The starting design is a nanobody that sits with its three CDR loops against a largely helical patch of the ribonuclease P protein component from Myxococcota. All structures and effects on binding are computed rather than measured, with each outcome judged from how a structure prediction model rates the interface.

Target sequence: MRLRQRADYVAVQSGGTKVHGRHLLAITRRRAQPELAGRLGLTVTKKVGNAVVRNRIKRLVREWMRLHGWVPTGWDMVLVAKDSAARQLHLEDFASDLTRILRQLLA

Starting nanobody, numbered sequentially along the chain: QVQLQESGGGLVQAGGSLRLSCAASGRTSSVYGYGWFRKAPGKEREFVAAIHLLIDKTYYADSVKGRFAFSRDNAKNTVYLQMNSLKPEDTAVYYCVASRRILRPYVREEDYNYWGQGTQVTVSS

The predicted pose of the binder on its target:
Amino acid sequence: MRLRQRADYVAVQSGGTKVHGRHLLAITRRRAQPELAGRLGLTVTKKVGNAVVRNRIKRLVREWMRLHGWVPTGWDMVLVAKDSAARQLHLEDFASDLTRILRQLLA
Amino acid sequence: QVQLQESGGGLVQAGGSLRLSCAASGRTSSVYGYGWFRKAPGKEREFVAAIHLLIDKTYYADSVKGRFAFSRDNAKNTVYLQMNSLKPEDTAVYYCVASRRILRPYVREEDYNYWGQGTQVTVSS
């Protein structure tokens, strides 16, 4: 499930907990009920790169998340790409960040 | 993309011990959970034990708690199930399982992407 509404992004960004990675910043917030599906939002600004670069980052991160079980049930997560994400070309290039972020949610 | 090979099954008397091994090969860097299920004749397949590799947490079915111990050797991509104080009701085919999903807990069959072929454990009275 994806975050689609701007209001949902704002709610997570204003009320969530920050978790820092090398290429990604995660902002995470518990959903009101723990059984609700996990939702993922992605923010990749024009500062990071052109549309091709931004779309590649989004595809790689979404694919990794889909393959590894998505955002945990009961959580909303917004991932914000840092400038260094523009140089990452492969699915596994985000794995260290994403596993660190997910480890904190499951701890 | 991950292959699992169980070994260490066999016949043992009640009260005895066995150690099951599961060697993983292939794209094991994408695995975040390992576990064991078992299927006894006339019963549904059931969860036995699991480990979450990211948080180093182990889980056990109530029926085996205190008797079975899960361990692993990361260098060999191998996990183990030490089974002590075996009872006739532990008789089953034991399956090693692996998941690429980052979940908690790892107790359902659908949580696992890869399944071994199974090893028979028979506990005689």

In CDR1, Y32 rests on target H68 and T99. In CDR2, L54 lies against target T99 and R103, while I55 covers target L106. CDR3 places I102 among target W64, H68 and L102, and R101 against target H68 and G69. It also forms hydrogen bonds, from R100 to target L67 and H68, from I102 to H68, and from R104 to L106. Each mutant is made from, and compared with, the best design so far, called the incumbent.

## Mutant 1: I55W

Tryptophan replaces the CDR2 isoleucine that covers target L106. The result is a large predicted loss. The nanobody can no longer be placed with confidence, so any explanation is tentative, but the indole may be too bulky for this site. The starting design remains the incumbent.

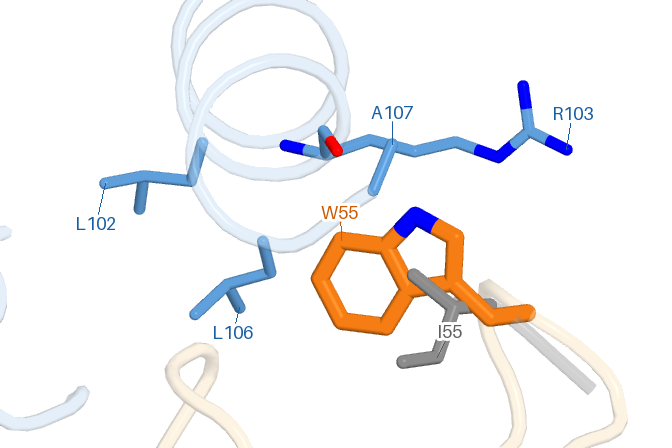
I55W laid onto the earlier design's pose, with the old side chain gray, the new one orange, and target L102, R103, L106 and A107 blue. Throughout, dashed lines are the polar contacts of just the one model drawn; the discussion ignores those that don't recur across predictions.

## Mutant 2: Y32F

This substitution removes the hydroxyl from the CDR1 ring resting on target H68 and T99. Computed binding goes down, and tyrosine stays. Phenylalanine keeps the same partners, but binder R100 loses its hydrogen bond to the backbone of target L67, which suggests an indirect cost in CDR3.

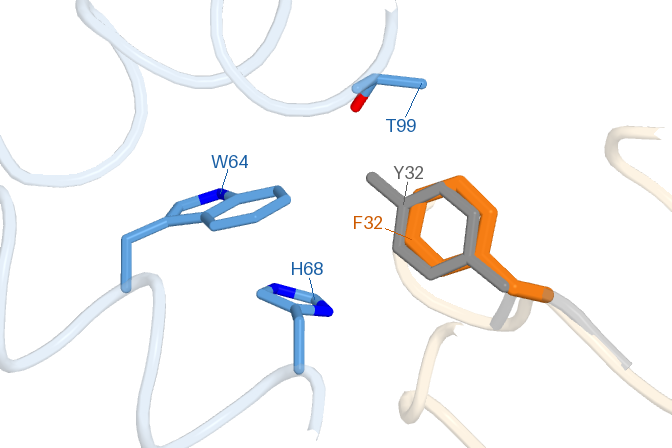
Y32F beside target W64, H68 and T99.

## Mutant 3: R101L

In CDR3, the arginine lying against target H68 and G69 becomes a shorter, uncharged leucine. This is predicted to impair binding severely, and the substitution is set aside. No reliable pose emerges. Arginine may help to seat the loop as it is arranged in this design.

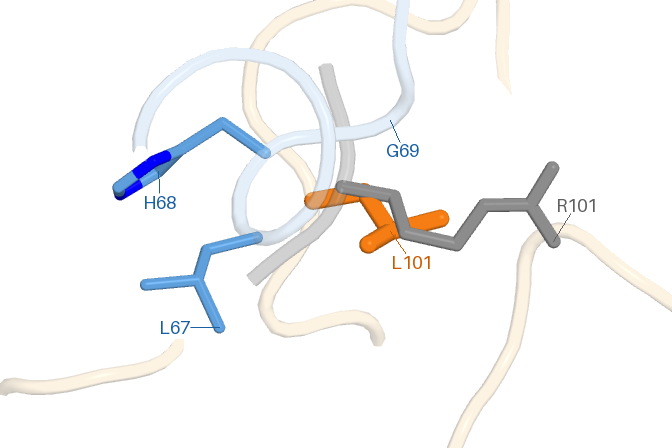
R101L with target L67, H68 and G69.

## Mutant 4: I55R

A long, positively charged side chain takes the place of the isoleucine on target L106. The modelled interaction gets much weaker, and I55 is retained. As with tryptophan, the pose is uncertain. A compact hydrocarbon is probably a better partner for the target's leucine than either larger residue.

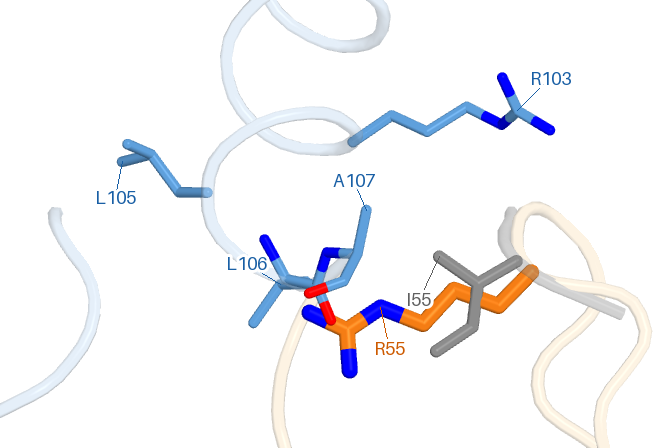
I55R laid onto the earlier design's pose, near target R103, L105, L106 and A107.

## Mutant 5: L103T

Binder L103, in CDR3, has no consistent contact with the target and is exchanged for the smaller, polar threonine. Computed binding goes up, making this mutant the incumbent.

T103 hydrogen-bonds to the backbone of target G69 and leans on P72, while binder R100 gives up its hydrogen bonds to target L67 and H68. Threonine offers a hydroxyl and a methyl close to the main chain, which plausibly suits a target loop presenting backbone groups beside a proline. The new attachment appears to outweigh the lost bonds.

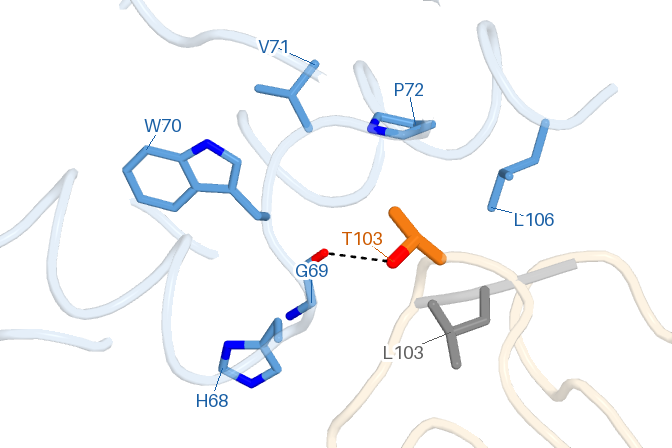
L103T among target H68, G69, W70, V71, P72 and L106.

## Mutant 6: Y32F

With T103 in place, the tyrosine on target H68 and T99 again becomes phenylalanine. Predicted binding is essentially unchanged, and the incumbent keeps Y32. The ring holds the same partners. The bond from binder R100 that this substitution disrupted earlier is already absent, which may be why the hydroxyl now matters little.

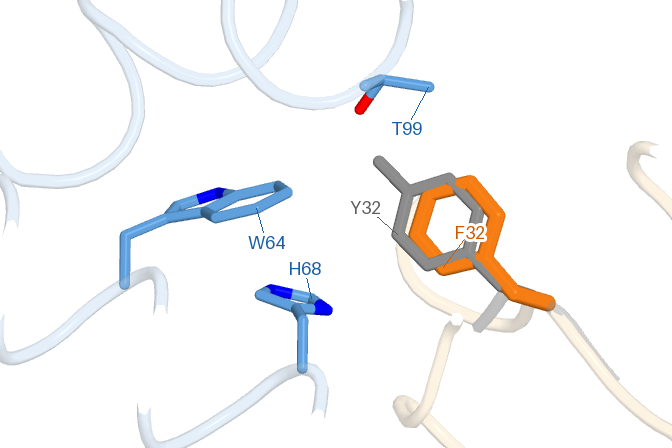
Y32F in the T103 design, with target W64, H68 and T99.

## Mutant 7: H52I

H52 in CDR2, which only grazes target L106, is changed to isoleucine. A predicted loss follows, so histidine stays. I52 finds no lasting contact with the target. The histidine may help to shape its own loop, although the interface contacts do not establish this.

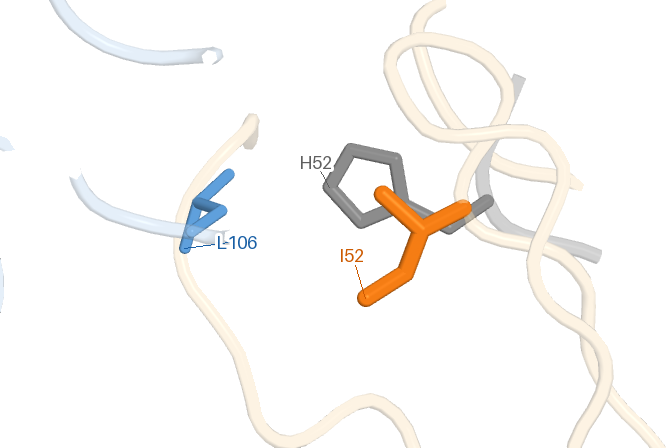
H52I near target L106.

## Mutant 8: L54G

Glycine removes the side chain of L54, the CDR2 residue that lies on target T99 and R103 and hydrogen-bonds to the latter through its backbone. Computed binding drops sharply, and leucine is kept. The mutant has no dependable pose. Lost packing and a more flexible backbone could both contribute.

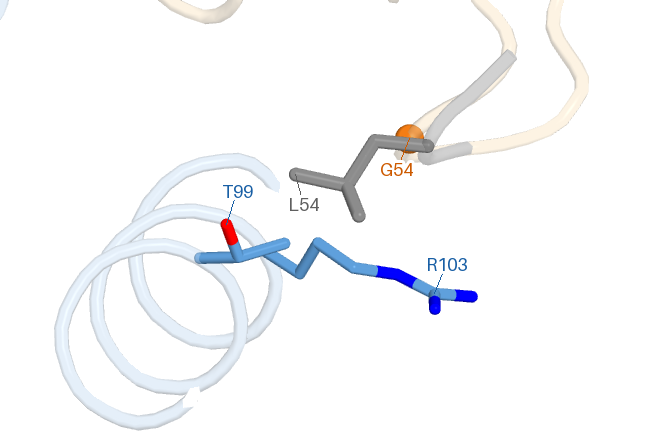
L54G with target T99 and R103.

## Mutant 9: I102V

Binder I102 nestles among target W64, H68 and L102, and its backbone hydrogen-bonds to that of H68. Shortening it to valine leaves computed binding about level, and the incumbent stands.

V102 preserves the backbone bond and the contact with target L102 but no longer packs against W64 or H68. Binder Y32 now reaches W64, perhaps compensating for the missing carbon.

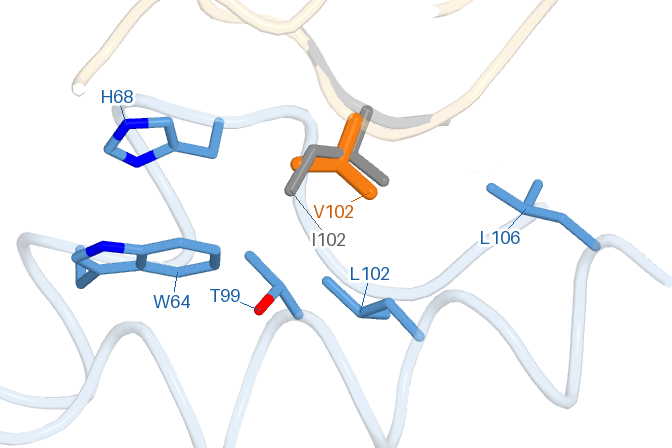
I102V amid target W64, H68, T99, L102 and L106.

## Mutant 10: L54F

An aromatic ring replaces the leucine against target T99 and R103. The predicted loss is large, and L54 remains. F54 retains those partners and the backbone hydrogen bond, and it adds target L102 and L106, so the contacts do not explain the result. Together with the glycine mutant, it suggests a need for leucine's particular size and shape.

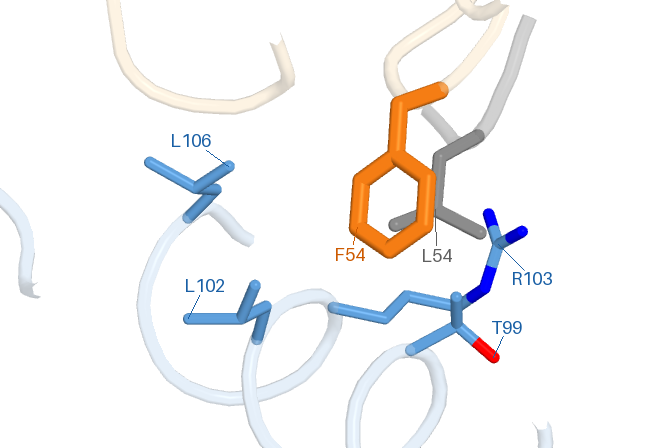
L54F beside target T99, L102, R103 and L106.

## Mutant 11: H52V

Valine, small and branched, replaces the histidine that brushes target L106. The modelled interaction gets weaker, and the mutant is dropped. V52 touches L106 just as lightly, while binder R101 settles against target G69. As with isoleucine, an aliphatic residue may fail to supply whatever support histidine gives CDR2.

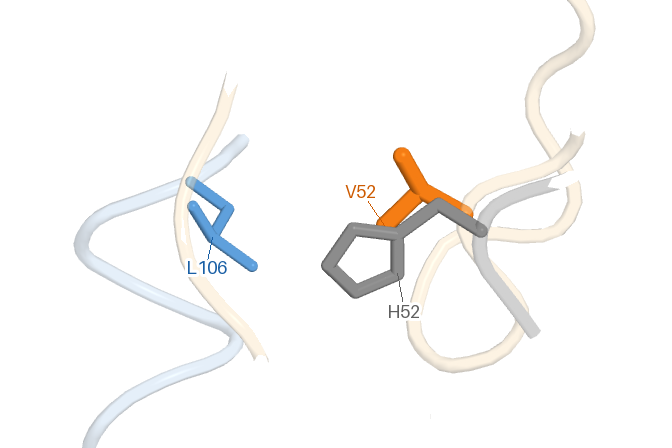
H52V near target L106.

## Mutant 12: H52Y

The same histidine, at the edge of target L106, becomes the larger aromatic tyrosine. This is predicted to impair binding, leaving H52 in place. Y52 makes no stable target contact, and binder L54 slips off target T99. That shift fits the idea that position 52 acts through its CDR2 neighbours.

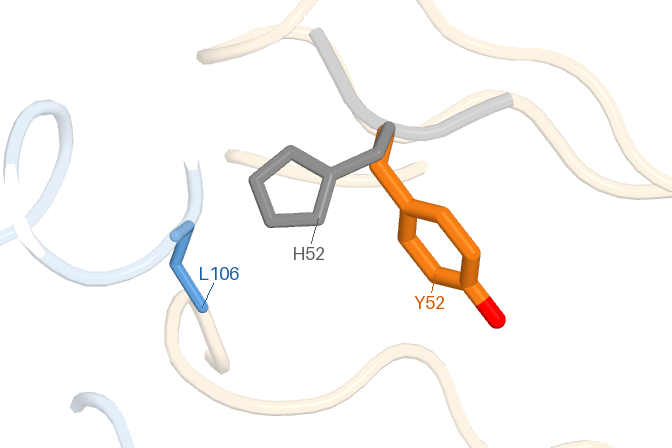
H52Y with target L106.

## Mutant 13: T103Y

Tyrosine replaces the CDR3 threonine that bonds to the backbone of target G69 and leans on P72. Computed binding falls steeply, and threonine is retained.

Y103 keeps these interactions and also lies against G69. Hydrogen bonds appear from binder Y32 to target T99 and from the backbone of binder R100 to target H68. Nothing in these contacts accounts for the loss, though the large ring may be hard to accommodate.

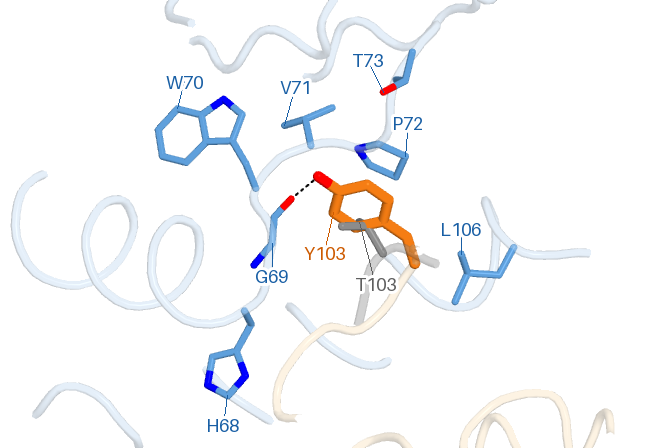
T103Y with target H68, G69, W70, V71, P72, T73 and L106.

## Mutant 14: T103K

The threonine at target G69 and P72 is next exchanged for a flexible, charged lysine. The outcome is a predicted loss, so T103 stays. K103 leaves the target loop and merely skims L106, while binder R104 gains a hydrogen bond to the L106 backbone. Lysine is probably too long to reproduce threonine's close fit.

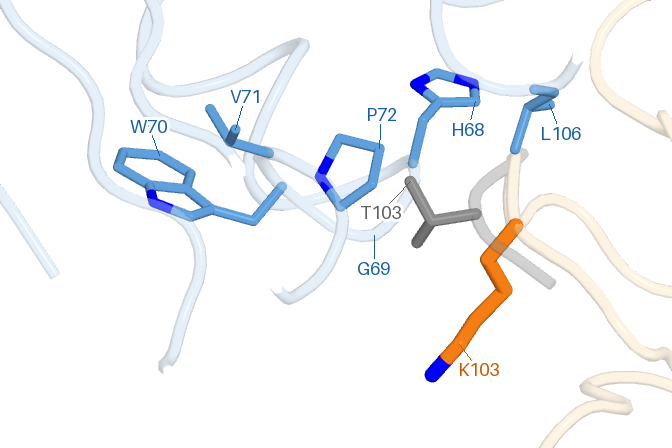
T103K among target H68, G69, W70, V71, P72 and L106.

## Mutant 15: T103G

Glycine strips the side chain from the same residue, the partner of target G69 and P72. The modelled interaction becomes far weaker, and the incumbent is unchanged. G103 makes only glancing contact with target H68 and L106. Threonine's advantage over leucine therefore seems to involve its own interactions as well as its smaller size.

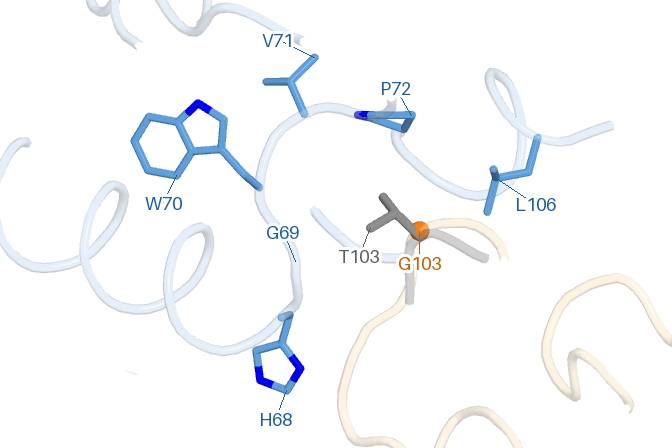
T103G with target H68, G69, W70, V71, P72 and L106.

## Mutant 16: I102F

Phenylalanine takes the place of the CDR3 isoleucine lodged among target W64, H68 and L102. It is predicted to impair binding greatly, and I102 is kept. No trustworthy pose is found. Since valine is tolerated, the likely limit is space: the site accepts a slightly smaller branched residue but apparently has no room for a rigid ring.

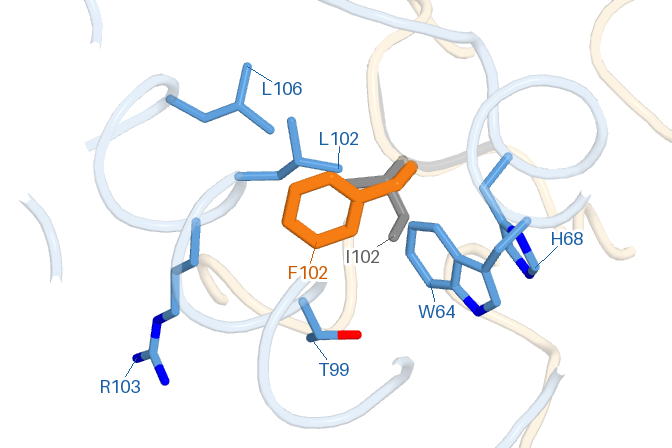
I102F amid target W64, H68, T99, L102, R103 and L106.

## Mutant 17: R101L

Leucine again replaces R101, which in the T103 incumbent has only faint contact with target H68 and G69. The result is a predicted gain, and L103T + R101L becomes the incumbent.

L101 rests against target H68. The same substitution brought a large predicted loss in the starting design, and only position 103 distinguishes the backgrounds. Once T103 fastens CDR3 to the target loop, arginine may be dispensable, leaving leucine free to offer a nonpolar surface to the histidine.

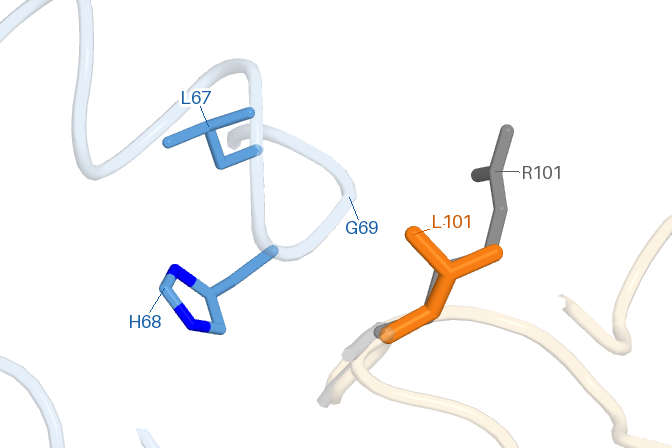
R101L in the T103 design, beside target L67, H68 and G69.

## Mutant 18: I55Y

Binder I55, now lying on target R103 and L106, becomes tyrosine. Computed binding goes down by a wide margin, and isoleucine stays. Y55 keeps those partners and hydrogen-bonds to the backbone of target L102, while binder R104 meets target G69 and bonds to its backbone. These additions leave the loss unexplained, although it matches the pattern of other large residues at position 55.

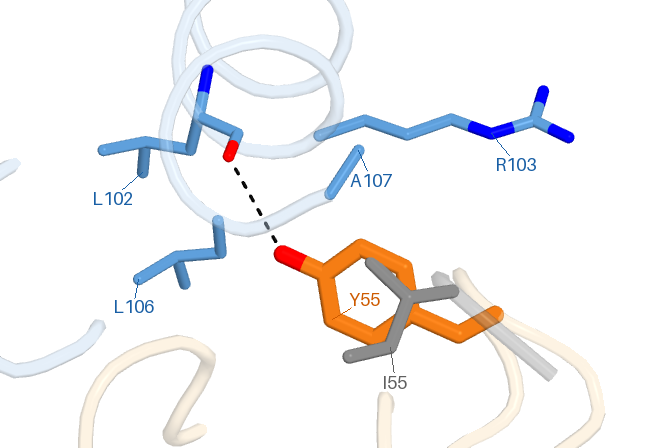
I55Y near target L102, R103, L106 and A107.

## The resulting design

The best design overall carries L103T + R101L, and its predicted binding is far stronger than that of the starting nanobody.

Final sequence: QVQLQESGGGLVQAGGSLRLSCAASGRTSSVYGYGWFRKAPGKEREFVAAIHLLIDKTYYADSVKGRFAFSRDNAKNTVYLQMNSLKPEDTAVYYCVASRLITRPYVREEDYNYWGQGTQVTVSS

Its interface is modelled with confidence. Binder T103 hydrogen-bonds to the backbones of target G69 and W70 and fits against P72 and L102, while binder L101 joins Y32 and I102 around target H68.

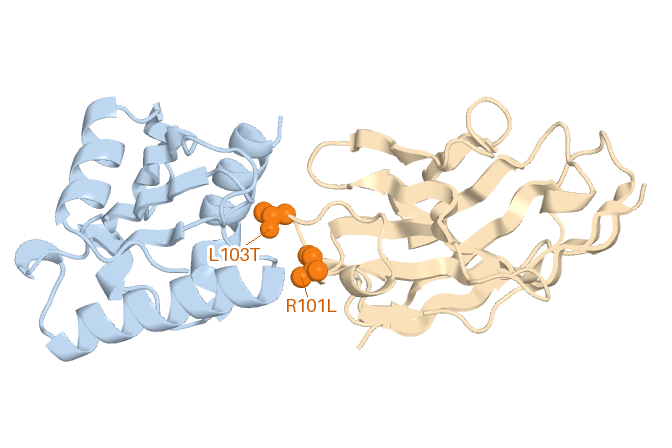
The final complex, with the target pale blue, the binder pale orange, and the side chains that differ from the start as orange spheres.

## What this target wants

On the target's helices, the predictions favor medium-sized aliphatic side chains: leucine at binder position 54 for target T99 and R103, isoleucine at 55 for target R103 and L106, and isoleucine or valine at 102, with its backbone bonded to target H68. At the target loop from G69 to P72, they favor a small polar residue at binder position 103, where threonine is the best of those tried. With that threonine present, leucine is preferred to arginine at 101, and either tyrosine or phenylalanine serves at 32. Histidine is favored at 52 despite its marginal contact.

The predictions argue against aromatic bulk at binder positions 54, 55, 102 and 103, glycine at 54 and 103, and long cationic side chains at 55 and 103. They also disfavor R101L and Y32F while position 103 is still leucine. On this surface, side chains of matching size fare better in computed binding than larger ones, even when the larger ones add contacts.